The target is a bacterial antibiotic biosynthesis monooxygenase, possibly just one domain of it. The binder, a nanobody, is modelled against a site made of helices, a strand and adjoining loops.

Target sequence: MTVITAVLEAHPGREAELETELRKLVAQVAQEPGALEYTLHRAPDHASRFYFYERYRDQAAVDAHWATPYFKHFLDCVPELCATPPVVKFYESLSAIHEHRRA

Starting nanobody: QVQLVESGGGLVQAGGSLRLSCAASGFTSRIYAVHWYRQAPGKEREWVAAIFIKIDFKHYADSVKGRFTISRDNAKNTVYLQMNSLKPEDTAVYYCNVEAVDDYGISGEYWGQGTQVTVSS

Modelled complex:
Amino acid sequence: MTVITAVLEAHPGREAELETELRKLVAQVAQEPGALEYTLHRAPDHASRFYFYERYRDQAAVDAHWATPYFKHFLDCVPELCATPPVVKFYESLSAIHEHRRA
Amino acid sequence: QVQLVESGGGLVQAGGSLRLSCAASGFTSRIYAVHWYRQAPGKEREWVAAIFIKIDFKHYADSVKGRFTISRDNAKNTVYLQMNSLKPEDTAVYYCNVEAVDDYGISGEYWGQGTQVTVSS
């Protein structure tokens, strides 16, 4: 299992346009069988900052995601929409809960 | 042992060109991104350019866009920064920064010693 985090910083004035593209990307990733979680967040105190938490079955699933036409299209938009490159980190999952957990 | 060696800095007149190199050795981890940063005297370190290896993605700071080009030579495990149309405000120490991930999936960040670029009028 592969965990990836990504932070994106919009250029001033491009925040709404970046969010639109990020939401489109999420919708497309939903169809990938190897993408187990793909959650988009926005920093509440920093309107230009977006954060992804991504979880994939394995490296092959990550490679498949990176090879998609819609991901490549998104990458082509990044230099125009983002002030700096995405900050990308890799993690190993240690522990988690599941949604709908009841006391 | 892991080493990053920057080279190619020097003194050049405004309007000139230099090519910086960042040679990586001793890495057992997978390199996924290489950045160039610079720091002028009395200023904070600033990001200049990035290349993401697997996805072939490149990104540049606005101040250098159109003048600088980042590239990679897979055969030599080396990343380059071609700097054209240099200006006095490009004078700085330039640092290579490498992000890599090990076999356990843990990310690491590595810095070179820096190379001086001086652009005179």

All structures and binding effects here are inferred by computation, not observed. Residues are numbered sequentially along each chain, not by an antibody scheme. Every swap is in the binder, and each variant is compared with the parent, the best design so far.

What do A33V, I55T and G105S do to the starting design?

Prediction: The effect is positive, and this variant becomes the parent. In CDR2, the smaller T55 keeps isoleucine's contacts with target W66 and L75 but loses F71. In CDR3, S105 rests against target Y91, which glycine only grazed, while position 33 in CDR1 still has no stable contact. Binder R30 gains a hydrogen bond to target Q59, and binder K54 reaches target D63. No single swap can be credited.

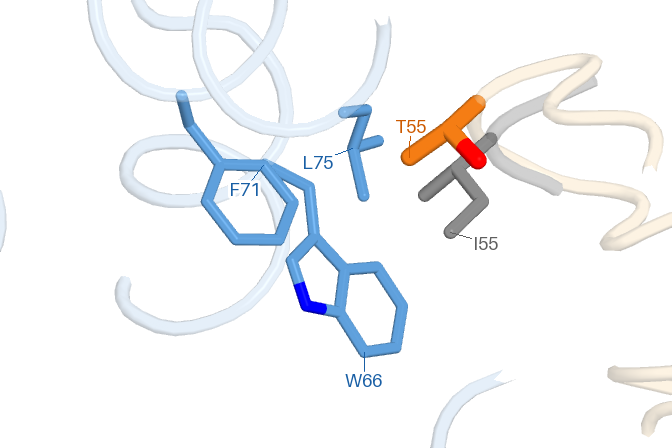
I55T beside target W66, F71 and L75, with the old side chain gray, the new one orange and target residues blue. Each close-up shows one of several predicted models, with close polar atoms joined by dashes; the text follows the consensus of the predictions, so the two can differ.

How do R30L, Y32H and E99S fare?

Prediction: They score far below the parent, and the binder cannot be placed reliably. In the parent, CDR1 residues R30 and Y32 hydrogen-bond to target Q59 and the V88 backbone, and E99 in CDR3 forms a salt bridge with target K89. Disturbing three polar links at once probably costs too much.

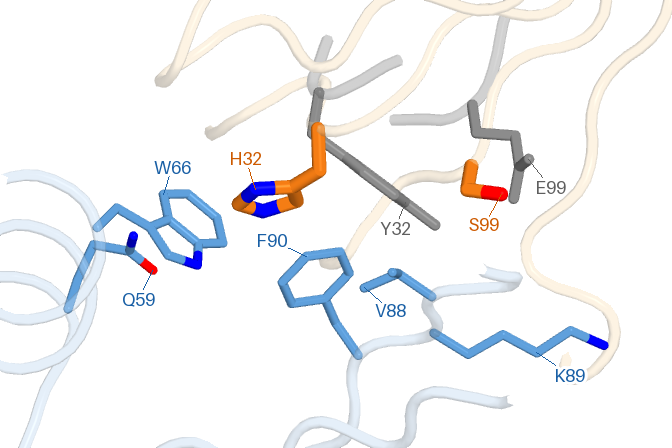
Y32H and E99S with target V88, K89 and F90.

What follows from F57I with E99S?

Prediction: The effect is strongly negative. F57 in CDR2 lies on a hydrophobic helical patch of target L75, V78 and P79, whereas isoleucine meets K72 and L75. S99 trades the salt bridge with target K89 for contact with F90 and a hydrogen bond to the V88 backbone. The binder shifts, and its Y32 leaves target V88. Either swap could be responsible.

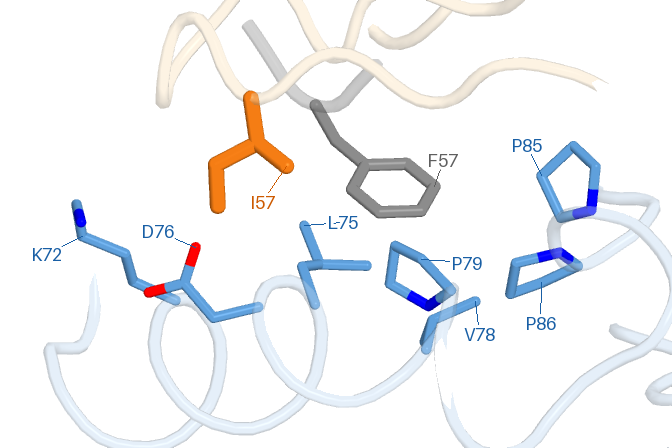
F57I near target K72, L75, V78 and P79.

What about Y104R and S105G, both in CDR3?

Prediction: This variant scores above the parent and replaces it. The restored glycine exchanges serine's packing against target Y91 for a hydrogen bond between their backbones. Binder S107 gains a similar bond with target F90, plus contact with K89. Glycine's flexibility may help the loop align with the strand. R104, like the tyrosine, only brushes target E92.

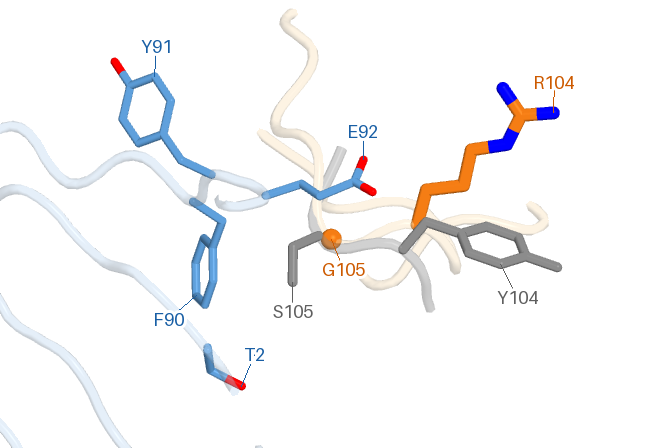
S105G and Y104R alongside target F90, Y91 and E92.

Do S29G and I106V change anything?

Prediction: The effect is positive, and both swaps carry forward. In CDR3, V106 settles against target E92, which isoleucine hardly reached, so the shorter branched side chain may fit better. Position 29 in CDR1 has no lasting contact either way, though an indirect contribution remains possible.

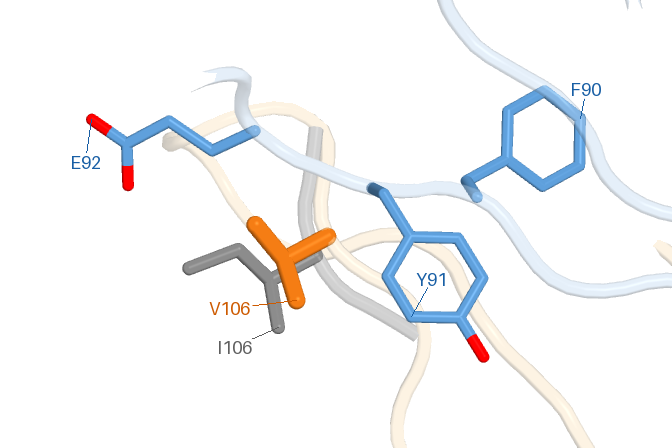
I106V next to target F90, Y91 and E92.

Where do F52Y and S107N leave the design?

Prediction: It falls far below the parent. F52 in CDR2 covers target P85, P86 and V88; tyrosine keeps P85 and hydrogen-bonds to the P86 backbone but loses V88. N107 retains a hydrogen bond to target F90, though not the one between backbones. The added hydroxyl apparently cannot make up for lost packing and strand pairing.

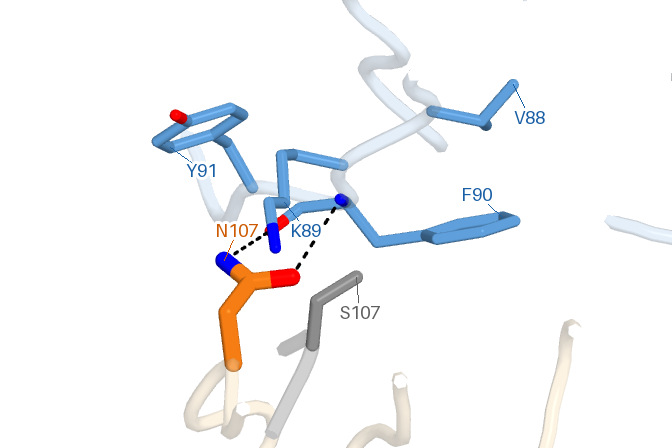
S107N beside target K89, F90 and Y91.

What happens with T55W and F57N?

Prediction: There is a large negative effect. Tryptophan adds target F71 to threonine's contacts with W66 and L75. Asparagine hydrogen-bonds to the backbone of target L75 but gives up phenylalanine's contacts with V78 and P79. Binder Y32 also loses its hydrogen bond to target V88. A small polar side chain seems poorly suited to the hydrophobic patch, although tryptophan's bulk may also matter.

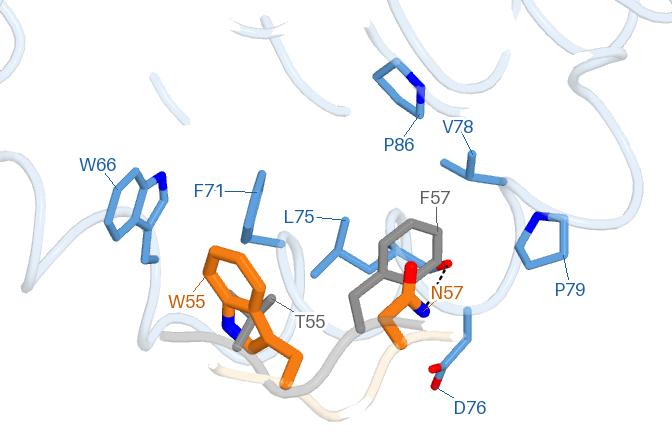
T55W and F57N with target W66, F71, L75, V78 and P79.

How does F57I do alongside S107T?

Prediction: The pair scores far below the parent. Isoleucine again leaves target V78 and P79 for K72, and the binder again moves. T107 touches target F90 without serine's hydrogen bonds. A similar shift in both F57I variants suggests that the phenyl ring helps set the binder's position.

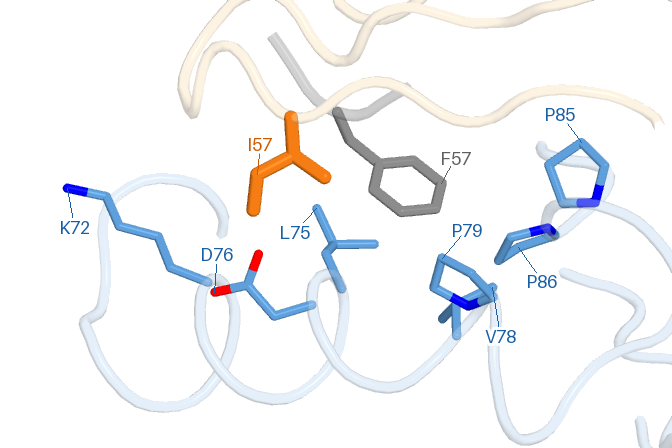
F57I among target K72, L75, V78 and P79.

What comes of Y32R with F52W?

Prediction: The effect is sharply negative, and no dependable binding arrangement emerges. The parent's Y32 and F52 both contact target V88. Arginine could bring unwelcome positive charge near target K89, and tryptophan may be too large, but neither idea is tested separately.

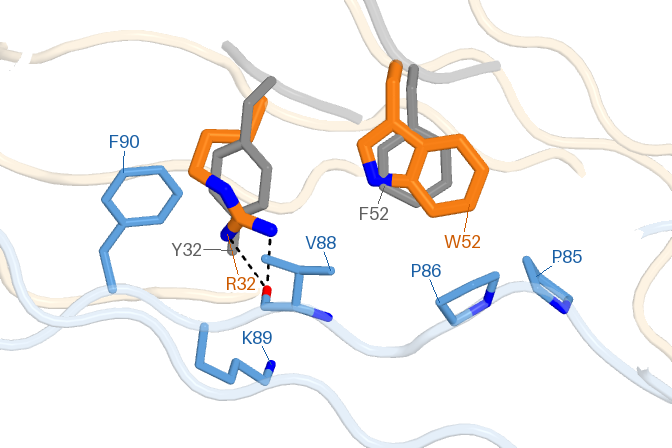
Y32R and F52W around target P85, V88, K89 and F90.

How do K54R and V101K compare with the parent?

Prediction: They score below it. In CDR2, arginine preserves lysine's salt bridge with target D63 and its contact with W66. In CDR3, K101 lies against target F90 as valine did and hydrogen-bonds to Q59, while binder R30 loses its own bond to that residue. The two may compete for one partner. Binder F52 also loses target V88.

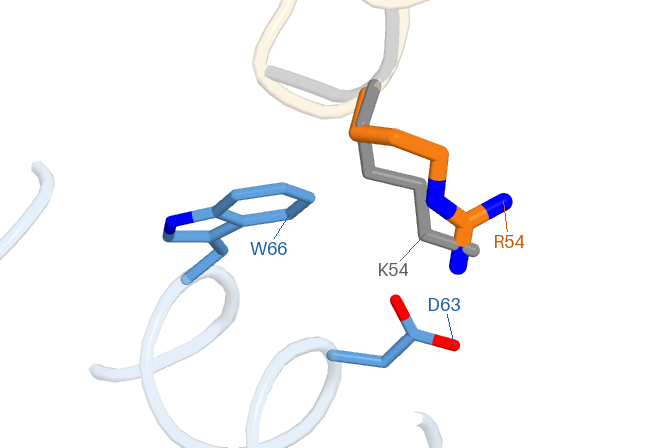
K54R with target D63 and W66.

What is the effect of F57H and V106S?

Prediction: It is negative by a wide margin. Histidine forms hydrogen bonds with target D76 and the K72 backbone, abandoning V78 and P79 as the binder shifts. S106 loses most of valine's contact with target E92. A ring alone seems insufficient at binder position 57 if it is polar.

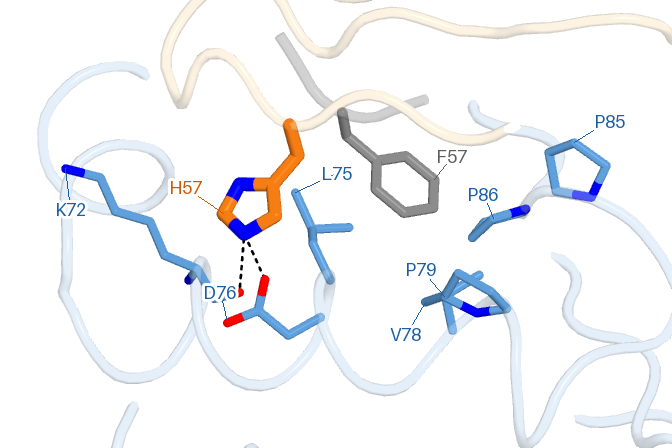
F57H near target K72, L75, D76, V78 and P79.

What if H59E is combined with S107V?

Prediction: The variant lands far below the parent, with its placement uncertain. The parent's H59, in CDR2, nestles among target V78, P79, C82, T84 and P85 and hydrogen-bonds to the C82 backbone. A negative charge probably suits this largely nonpolar spot poorly. Valine, meanwhile, lacks the hydroxyl that S107 can offer the backbone of target F90.

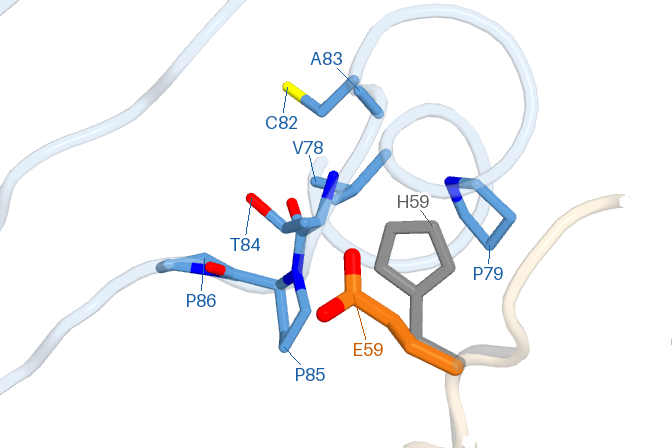
H59E, overlaid on the parent's pose, with target P79, C82, T84 and P85.

How does the design respond to T55N, F57S and G105S?

Prediction: The effect is strongly negative, and the complex has no reliable geometry. The parent's T55 and F57 together cover target W66, L75, V78 and P79, which more polar replacements would probably leave partly exposed. G105, now only skimming target F90 and Y91, was serine in an earlier parent, so the CDR2 swaps are the likelier cause.

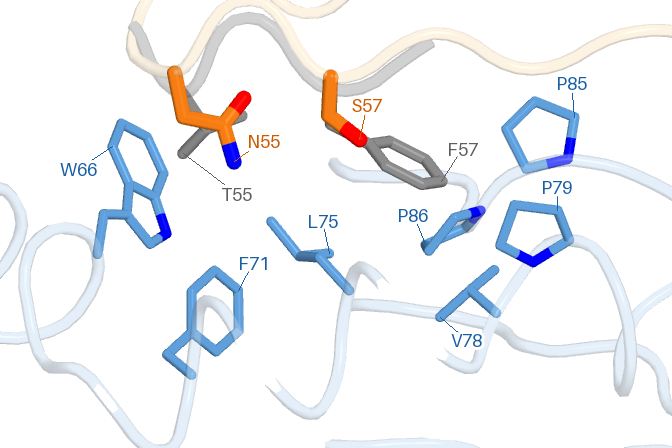
F57S and T55N, overlaid on the parent's pose, with target W66, L75, V78 and P79.

What do Y32F and S107T bring?

Prediction: The variant scores below the parent. F32 keeps target V88 and F90 and adds W66, but has no hydroxyl to bond with the V88 backbone. T107 keeps one hydrogen bond to target F90 and loses the backbone pairing. These missing bonds may explain the decline.

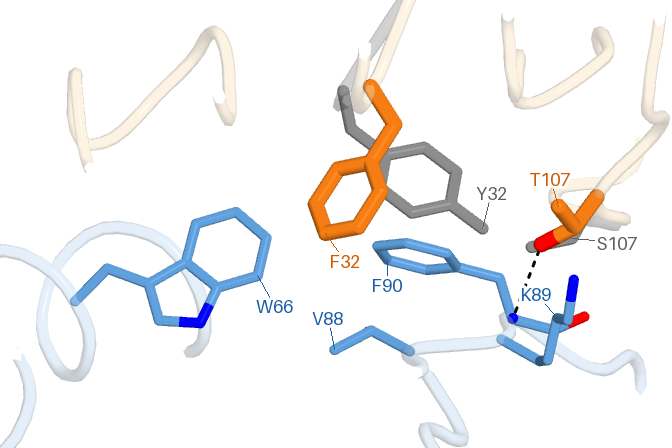
Y32F and S107T beside target W66, V88, K89 and F90.

And F52H together with S107M?

Prediction: A large negative effect results, and the new contacts cannot be read with confidence. Histidine offers less hydrophobic surface than F52 did to target P85, P86 and V88. Methionine removes a hydroxyl and adds bulk where S107 paired with target F90. Either could unsettle the interface.

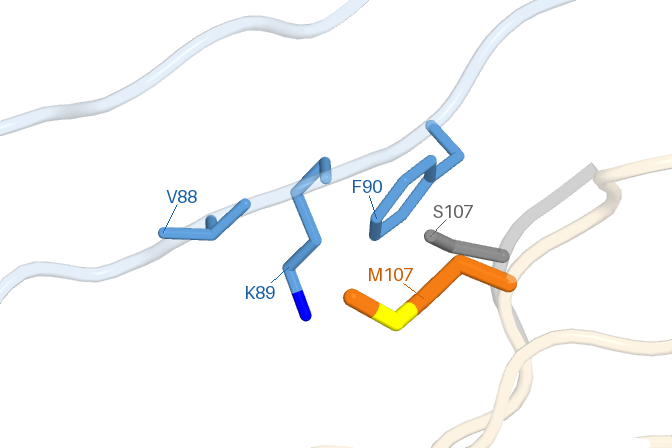
S107M next to target V88, K89 and F90.

How do E99T and R104Y turn out?

Prediction: They score far below the parent. T99 touches target F90 but cannot form glutamate's salt bridge with K89, and binder Y32 moves from target V88 toward Q59 and V62. Position 104 goes from a glancing contact with target E92 to no stable one. Since earlier parents carried Y104, the lost charge pair is the more plausible cause.

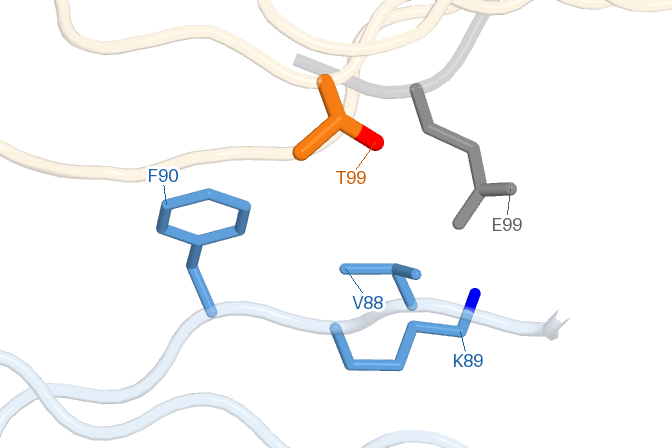
E99T with target V88, K89 and F90.

The best design overall is the variant that introduced S29G and I106V. It carries S29G, A33V, I55T, Y104R and I106V, with position 105 back at glycine. It scores far above the starting nanobody, and its interface is predicted with confidence.

Final nanobody: QVQLVESGGGLVQAGGSLRLSCAASGFTGRIYVVHWYRQAPGKEREWVAAIFIKTDFKHYADSVKGRFTISRDNAKNTVYLQMNSLKPEDTAVYYCNVEAVDDRGVSGEYWGQGTQVTVSS

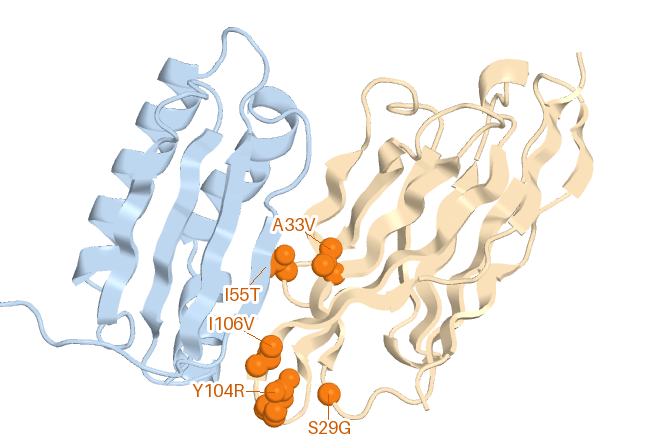
The final complex, with the target pale blue, the binder pale orange and side chains that differ from the start as orange spheres.

The predictions favor a binder with a hydrophobic CDR2 face, although combined swaps make each position's role an inference. Binder F57 covers target L75, V78 and P79, binder F52 covers target P85, P86 and V88, and binder H59 bonds to the backbone of target C82. Binder W47 and A50 add packing around target P85, and a modest threonine suffices at binder position 55.

Around that face, the favored polar links run from binder to target: Y32 to the V88 backbone, E99 to K89, R30 to Q59 and K54 to D63. In CDR3, the predictions prefer compact residues along the target strand, namely V101, G105, V106 and an S107 that pairs with target F90. They argue against smaller or polar replacements for binder F57, other rings at 52, losing the hydroxyl at 32 or the charge at 99, an acid at 59, and anything bulkier than serine at 107.